Designing a minibinder against a putative bacterial phage metallopeptidase

The target is a putative phage metallopeptidase domain-containing protein from bacteria, or possibly one domain of it: MINVTDCLFEIVTHICRNVPLFSHIDPNGLLVCYARSRKRSLQGVYAKIHPTAFQGGKKEIEHRGRKFAYPAIQVGSRRILYVMYFYYPRFQNLRFETKLLTIFHELYHISPEFDGDIRRFSGKYFAHGKSQKQFDARLKREIDIYLDRFGKDELLDFLKMDFKQLQAKFGRVMGQTMRMPKAVAVFGPNGH

The starting design is an 86-residue minibinder: MSYEEKLRRVLVSVLMEELGMSREEAERVARVVIEKLKENGIEPSEIENDPEGIEEVRKSPDGDISVTLKMTEELAVEIRIKASSL

Structure prediction before any mutation:
Amino acid sequence: MINVTDCLFEIVTHICRNVPLFSHIDPNGLLVCYARSRKRSLQGVYAKIHPTAFQGGKKEIEHRGRKFAYPAIQVGSRRILYVMYFYYPRFQNLRFETKLLTIFHELYHISPEFDGDIRRFSGKYFAHGKSQKQFDARLKREIDIYLDRFGKDELLDFLKMDFKQLQAKFGRVMGQTMRMPKAVAVFGPNGH
Amino acid sequence: MSYEEKLRRVLVSVLMEELGMSREEAERVARVVIEKLKENGIEPSEIENDPEGIEEVRKSPDGDISVTLKMTEELAVEIRIKASSL
Repeated sequence: MINVTDCLFEIVTHICRNVPLFSHIDPNGLLVCYARSRKRSLQGVYAKIHPTAFQGGKKEIEHRGRKFAYPAIQVGSRRILYVMYFYYPRFQNLRFETKLLTIFHELYHISPEFDGDIRRFSGKYFAHGKSQKQFDARLKREIDIYLDRFGKDELLDFLKMDFKQLQAKFGRVMGQTMRMPKAVAVFGPNGH
Repeated sequence: MSYEEKLRRVLVSVLMEELGMSREEAERVARVVIEKLKENGIEPSEIENDPEGIEEVRKSPDGDISVTLKMTEELAVEIRIKASSL
């Protein structure tokens, strides 16, 4: 039996602690979840980072005269600011290098303020239209540095297996799940 | 059948199944939920009215009821009802 969300959390934690690009991320503020891929609705999506705040780290937005907020997510003493979804088996079947690029790419979408918001691009990037290719090239350089230090670490053996190999070695593949967060407008008396 | 009646029927069904309410209790709660939606300018047609459109129903230890209704894939509305108002 293998818990893939625990394995991924360990890897994400190690990356955040050892890659300066992600030094703003507190791994205890992340919740790693397993999601099943659907054939048509998520084609080409292998992972997703979901925020818990709005632009500028705001707790509420207004839509059609109504205020919406994400409910707080608490796991033990951990206040969760981002939910990372990994789509199975599709993510596990990526090549090793692509799995790392996927992880680095999703982590990069976390705001530098680590406030529950996604990263917002400046007018500089928007005005000049930065390509996905340039973005990926930067992350690949960071990955090369990381692998130069840690490429032989047993922690990364999990990423070197596809889904069939996981099942053959460990049997049952499991992980934690959570419904994708929605922003909620609350009506009625205050309650918890 | 109207959007309101469809929503009422789904609410009653979910309240009975998930919270173990009698039909009479579920009908009362469903009426209050729909009234509160309307009071806050939310049309029943803005709520997804199939069984999956009821995201969550909850009963607190104090008997207060909370019903969370899906509007879109990203937005929901939660209606909170004091036990004393039922």

The site combines a stretch near the target's C terminus, from Arg179 to Asn190, with neighbouring strands carrying Ile61, His63, Arg66 and Phe68. The binder's third strand and the loop leading into it pair with the backbone of target Ala183, Ala185 and Phe187. Its second helix ends beside target Phe187, and the following loop reaches target Arg66. All structures and outcomes here are computed rather than measured, with binding judged from the predicted interfaces. Every substitution is in the binder.

The first variant changes threonine 72 to aspartate, leucine 75 to phenylalanine and arginine 80 to asparagine. Thr72 grazes target Lys182, Leu75 rests on target His63 and Phe68, and Arg80 lies along target Val186, Gly188 and Pro189. The variant is predicted to bind more tightly than the start and becomes the running best. Phe75 also reaches target Ala183, while target Lys182 gains a backbone hydrogen bond with Asp72 and a salt bridge with binder Glu55. Asn80 keeps only the backbone pairing with target Phe187. The aromatic ring may fill its patch better, though no substitution can be credited alone.

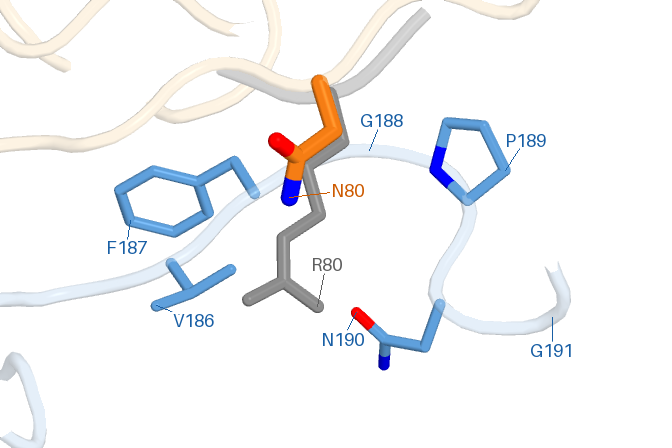
Arginine 80 to asparagine, with the old side chain gray, the new one orange and target residues including Val186, Phe187 and Pro189 blue. Only one of the repeated predictions is pictured each time, with dashes for its possible hydrogen bonds; the text counts only contacts that most of the models share.

Next, glutamate 74 goes to glutamine, alanine 76 to isoleucine and asparagine 80 to glutamine. All three original residues pair with the target backbone, and Ala76 also touches target Lys182. Predicted binding is far weaker. The pairing survives, Gln74 hydrogen bonds to target Tyr70, and Ile76 and Gln80 reach target Val184 and Val186, respectively. Bulk at position 76 may shift the fit, since binder Lys70 loses contact with target Lys182.

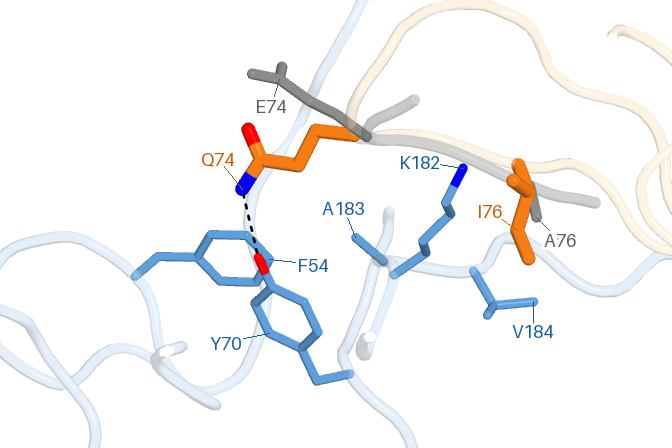
Alanine 76 to isoleucine and glutamate 74 to glutamine, beside target Tyr70, Lys182 and Val184.

Lysine 6 to arginine and leucine 69 to methionine alter residues in the first helix and second strand that have no lasting target contact. By the model, this variant is more likely to bind, and it becomes the running best, keeping Asp72, Phe75 and Asn80. Neither new residue settles against the target, although binder Asn80 now meets target Gly188. An indirect effect on the binder's fold is possible, but the contacts offer little explanation.

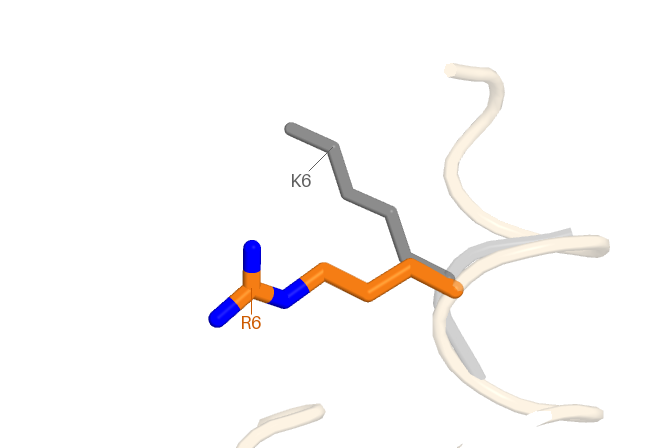
Lysine 6 to arginine, with no target residue near enough to draw.

Another variant takes methionine 21 to leucine, asparagine 49 to leucine and methionine 71 to leucine. Only Met71 steadily touches the target, at Phe68. The design is predicted to bind more weakly. Leu71 retains that contact, while target Lys182 trades its salt bridge with binder Glu55 for one with binder Glu73. Which substitution matters is unclear.

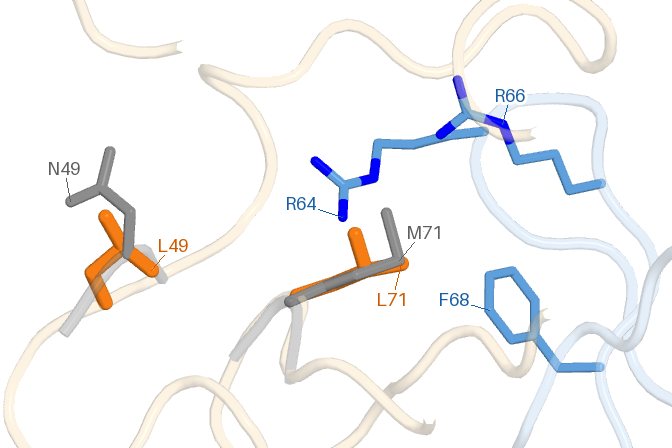
Methionine 71 to leucine and asparagine 49 to leucine, with target Arg64, Arg66 and Phe68.

Methionine 71 to leucine, against target Phe68, is then combined with valine 29 to alanine and serine 85 to aspartate, both outside the interface. The model rates binding as less likely. Leu71 still meets target Phe68, but binder Ile42 leaves target Arg66 and binder Asn80 leaves target Gly188. A smaller side chain in the second helix might loosen the binder's own packing.

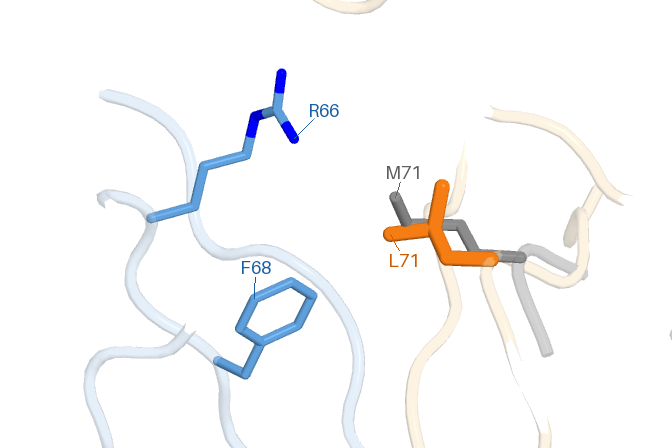
Methionine 71 to leucine, near target Arg66 and Phe68.

Glutamate 73 to tyrosine comes with phenylalanine 75 to leucine. Glu73 only brushes target Lys182, whereas Phe75 sits against target His63, Phe68 and Ala183. This pair is predicted to bind far more weakly. Tyr73 makes a backbone hydrogen bond with target Lys182, but Leu75 falls short of target Ala183, suggesting that the patch is less well filled.

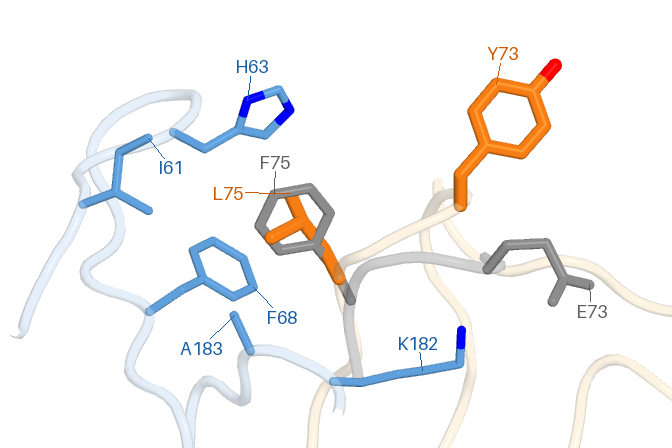
Phenylalanine 75 to leucine and glutamate 73 to tyrosine, with target His63, Phe68, Lys182 and Ala183.

Along the third strand, phenylalanine 75 changes to isoleucine, alanine 76 to aspartate and glutamate 78 to aspartate. Phe75 covers the patch around target Phe68, and the other two pair with the target backbone while touching its Lys182 and Val186, respectively. Binding is far less likely, by the model. No reliable arrangement of the complex emerges. Aspartate is a poor strand former, so introducing it twice may undermine the pairing.

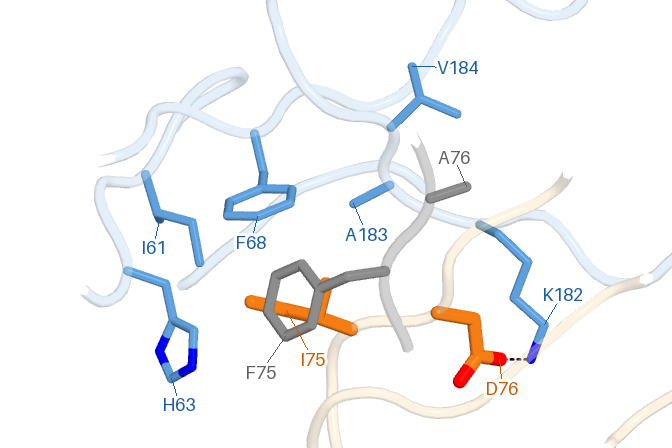
Phenylalanine 75 to isoleucine and alanine 76 to aspartate, with target His63, Phe68 and Ala183.

Phenylalanine 75 to tryptophan and alanine 76 to leucine enlarge the residues lying against target Phe68 and Lys182, respectively. The prediction is for much weaker binding. Trp75 reaches target Ile61 and hydrogen bonds to target His63, and Leu76 adds target Val184. However, binder Glu55 and Lys70 stop packing against target Lys182, and binder Glu78 loses its backbone bond to target Ala185. The extra bulk may pry the strands apart.

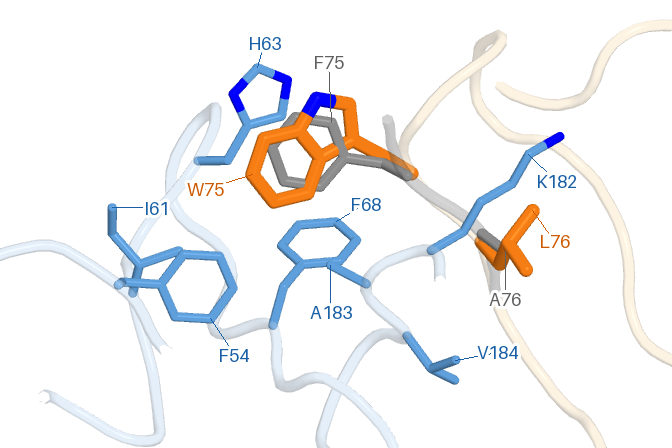
Phenylalanine 75 to tryptophan and alanine 76 to leucine, among target Ile61, His63, Phe68 and Val184.

Isoleucine 42 to tyrosine is paired with glutamate 55 to lysine. Ile42 nestles against target Arg66 and Phe187, while Glu55 touches target Arg179 and forms a salt bridge with target Lys182. The model finds this variant far less likely to bind and cannot place it with confidence. Charge repulsion at position 55 and crowding at position 42 are both plausible causes.

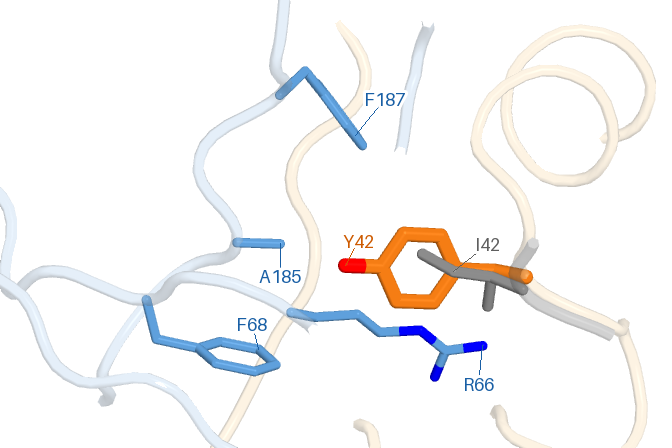
Isoleucine 42 to tyrosine, with target Arg66, Phe68 and Phe187.

The next substitutions are asparagine 40 to glutamate, phenylalanine 75 to methionine and asparagine 80 to histidine. Asn40 touches target Phe187, Phe75 spans target His63, Phe68 and Ala183, and Asn80 meets target Phe187 and Gly188. Computed binding weakens sharply. Glu40 preserves its contact and His80 adds target Asn190, but Met75 misses target Ala183. A flexible chain may be a poor replacement for the flat ring.

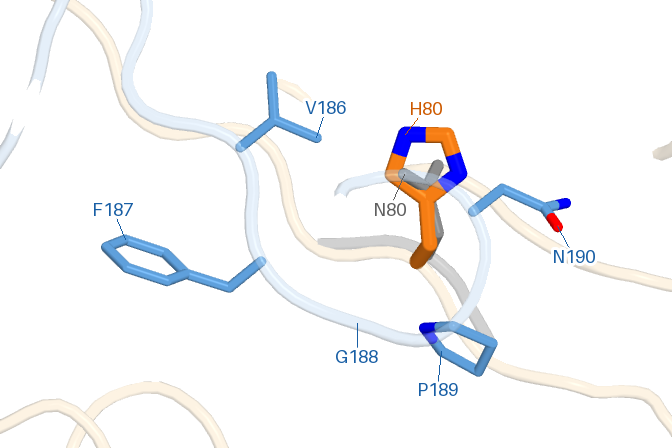
Asparagine 80 to histidine, beside target Phe187, Gly188 and Asn190.

Phenylalanine 75 to leucine returns with glutamate 78 to tyrosine and asparagine 80 to arginine. Phe75 lies on the patch around target Phe68, and both Glu78 and Asn80 bond to the backbone of target Phe187. By the model, the combination is much less likely to bind. Its placement is too uncertain for contacts to be read, though losing the ring at position 75 may again contribute.

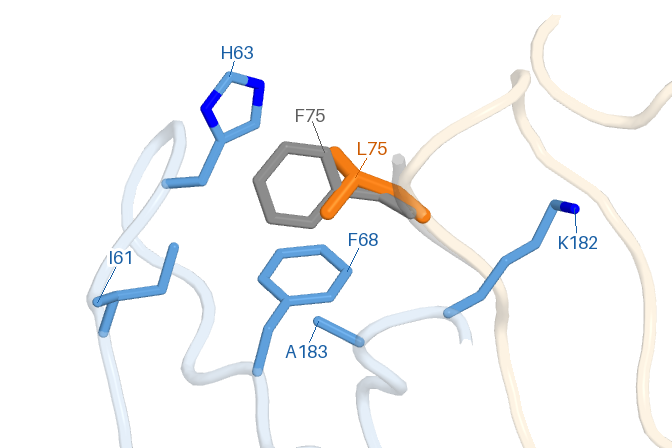
Phenylalanine 75 to leucine, near target His63, Phe68 and Ala183.

Isoleucine 42 to valine trims a side chain touching target Arg66 and Phe187, while serine 85 to aspartate changes one with no steady partner. Predicted binding is about the same, so the running best stays. Val42 keeps both contacts and Asp85 remains off the interface, suggesting that a slightly smaller hydrophobic residue suffices at position 42.

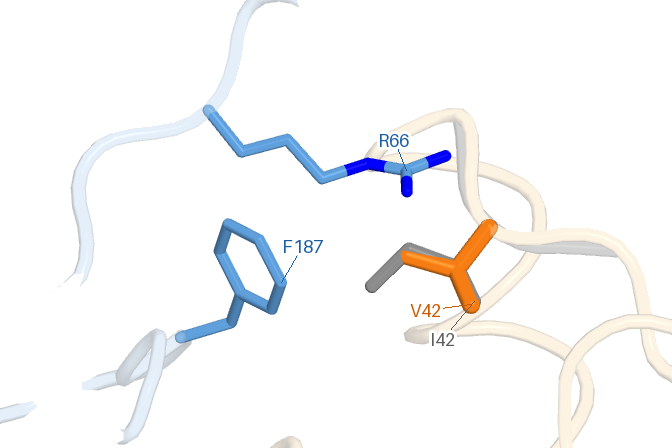
Isoleucine 42 to valine, with target Arg66 and Phe187.

Isoleucine 42 to valine is also tried with methionine 71 to leucine. Ile42 contacts target Arg66 and Phe187, and Met71 contacts target Phe68. The modelled likelihood of binding is essentially unchanged, and neither substitution is kept. Val42 here holds only target Phe187, Leu71 stays on target Phe68, and binder Glu73 gains a salt bridge to target Lys182. This hints that the earlier Leu71 variants suffered from their other substitutions.

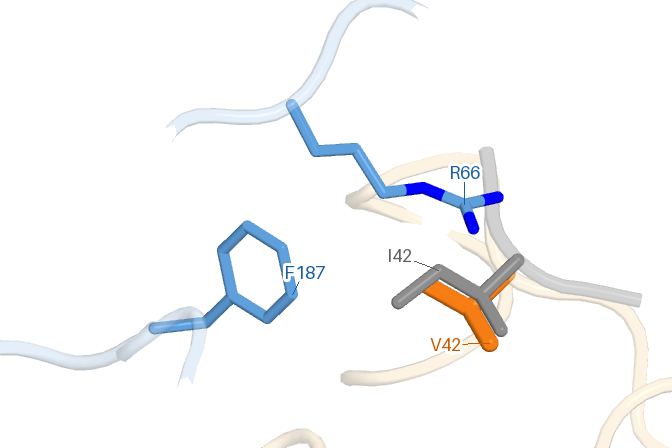
Isoleucine 42 to valine, next to target Arg66 and Phe187.

Glutamate 46 to glutamine and asparagine 80 to arginine replace a salt-bridge partner of target Arg66 and a residue meeting target Phe187 and Gly188. The variant is predicted to bind more weakly. Arg80 adds contacts with target Val186, Pro189 and the Asn190 backbone, but Gln46 merely grazes target Arg64. Losing the charge pair may outweigh those additions, or arginine may itself suit position 80 less well.

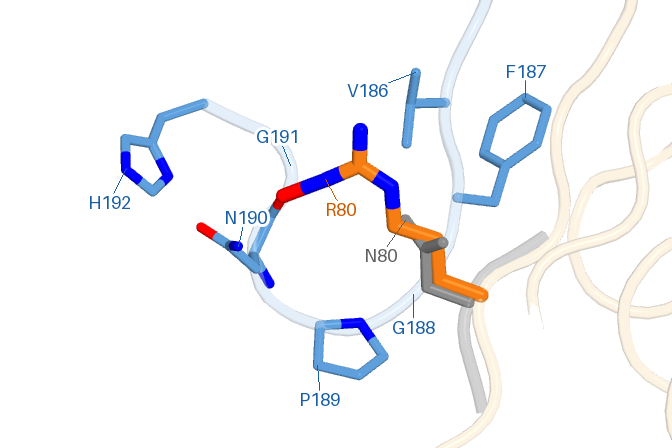
Asparagine 80 to arginine, along target Val186 to His192.

A further variant changes isoleucine 42 to threonine, lysine 70 to aspartate and aspartate 72 to glutamate. Ile42 rests on target Arg66 and Phe187, Lys70 lies against the similarly charged target Lys182, and Asp72 brushes that same lysine. Far weaker binding is predicted. Asp70 forms a salt bridge with target Lys182, and Glu72 bonds to target His63 and Arg64, yet Thr42 scarcely reaches its former partners. New charge pairs, which compete with water, may not repay the lost hydrophobic packing.

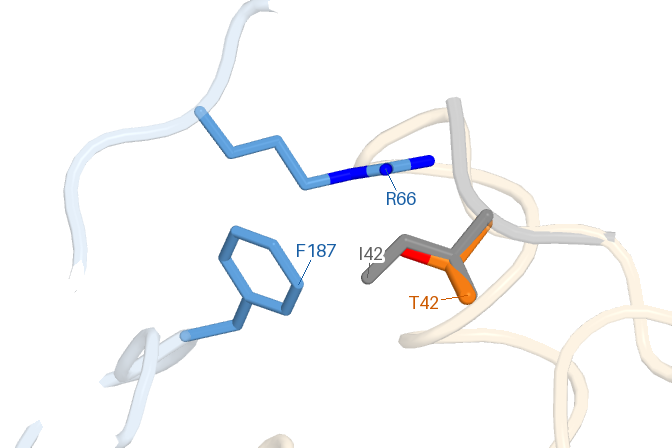
Isoleucine 42 to threonine, with target Arg66 and Phe187.

Glutamate 55 to leucine accompanies methionine 71 to isoleucine. Glu55 lies against target Arg179 and Lys182, and Met71 against target Phe68. The model makes this design far less likely to bind. Both new residues keep those neighbours, but leucine cannot form the salt bridge to target Lys182. The missing charge is a plausible cause, although branching at position 71 could also matter.

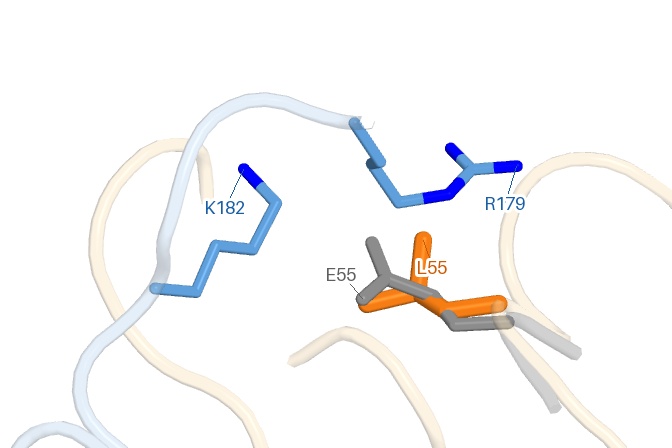
Glutamate 55 to leucine, beside target Arg179 and Lys182.

Glutamate 55 to methionine, phenylalanine 75 to tyrosine and isoleucine 79 to glutamate alter partners of target Lys182, Phe68 and Phe187, respectively. Predicted binding falls steeply. Tyr75 keeps the ring's contacts, but Met55 lacks the salt bridge and Glu79 hardly meets target Phe187. Binder Glu78 also loses its backbone bonds to target Ala185 and Phe187, suggesting that the strand peels away as its supports are removed.

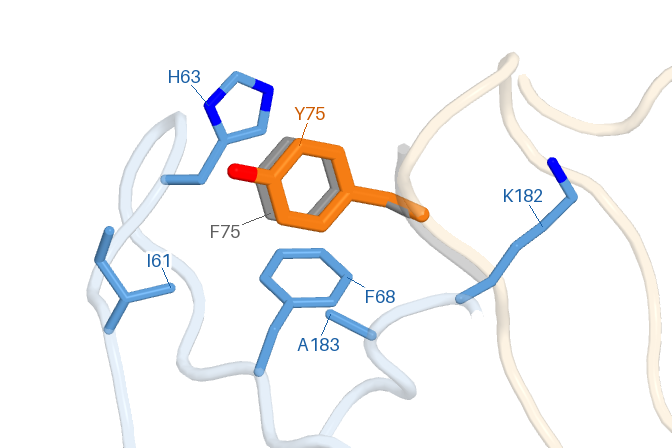
Phenylalanine 75 to tyrosine, with target His63, Phe68 and Ala183.

Glutamate 55 to lysine and glutamate 74 to arginine reverse two charges. Glu55 pairs with target Lys182, and Glu74 bonds to the backbone of target Ala183. This variant is predicted to bind much more weakly. Arg74 retains the backbone bond, but Lys55 only skims target Arg179, and binder Glu78 again loses its strand pairing. Repulsion from this positively charged stretch of the target is a likely reason.

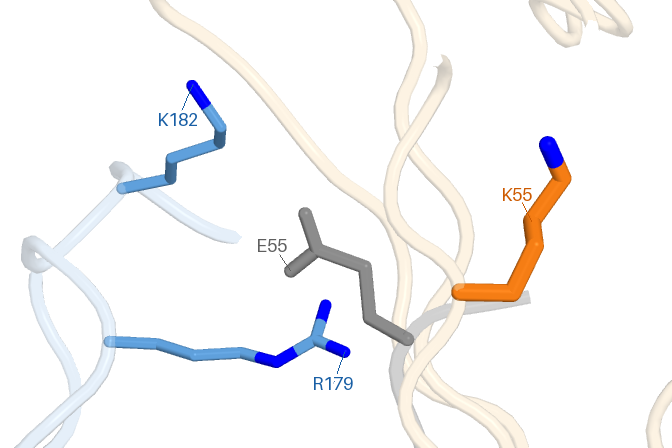
Glutamate 55 to lysine, near target Arg179 and Lys182.

The best design overall is the third variant, which has a confidently modelled interface and is predicted to bind far more tightly than the start. It carries lysine 6 to arginine, leucine 69 to methionine, threonine 72 to aspartate, leucine 75 to phenylalanine and arginine 80 to asparagine: MSYEERLRRVLVSVLMEELGMSREEAERVARVVIEKLKENGIEPSEIENDPEGIEEVRKSPDGDISVTMKMDEEFAVEINIKASSL

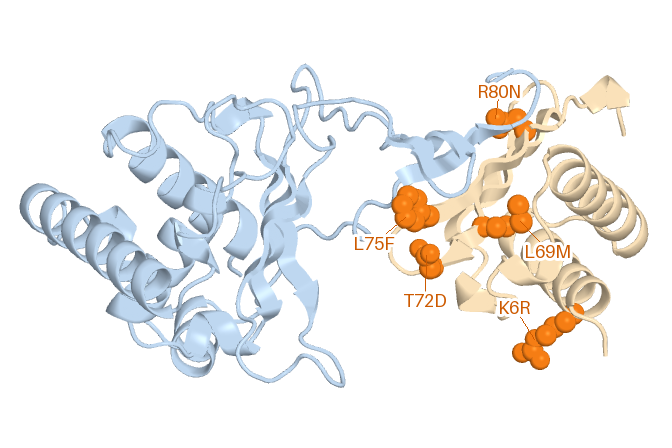
The final complex, with the target pale blue, the binder pale orange and side chains that differ from the start as orange spheres.

For this target, the predictions favor a binder strand whose positions 74, 76, 78 and 80 pair with the backbone of target Ala183, Ala185 and Phe187. Side-chain preferences are inferences, because substitutions always come in groups. Position 75 appears to suit phenylalanine against target His63, Phe68 and Ala183, with a small alanine at 76 and asparagine at 80. Hydrophobic binder residues at 42, 77 and 79 surround target Phe187, with isoleucine or valine serving at 42, and methionine or leucine at 71 covers target Phe68. Glutamates at binder positions 55 and 46 complement target Lys182 and Arg66.

The predictions disfavor variants that remove those negative charges, enlarge position 76, replace Phe75, put aspartates at 76 and 78, or make positions 42 or 79 polar. Extra contacts alone are a poor guide, since several variants gain them and are still predicted to bind more weakly.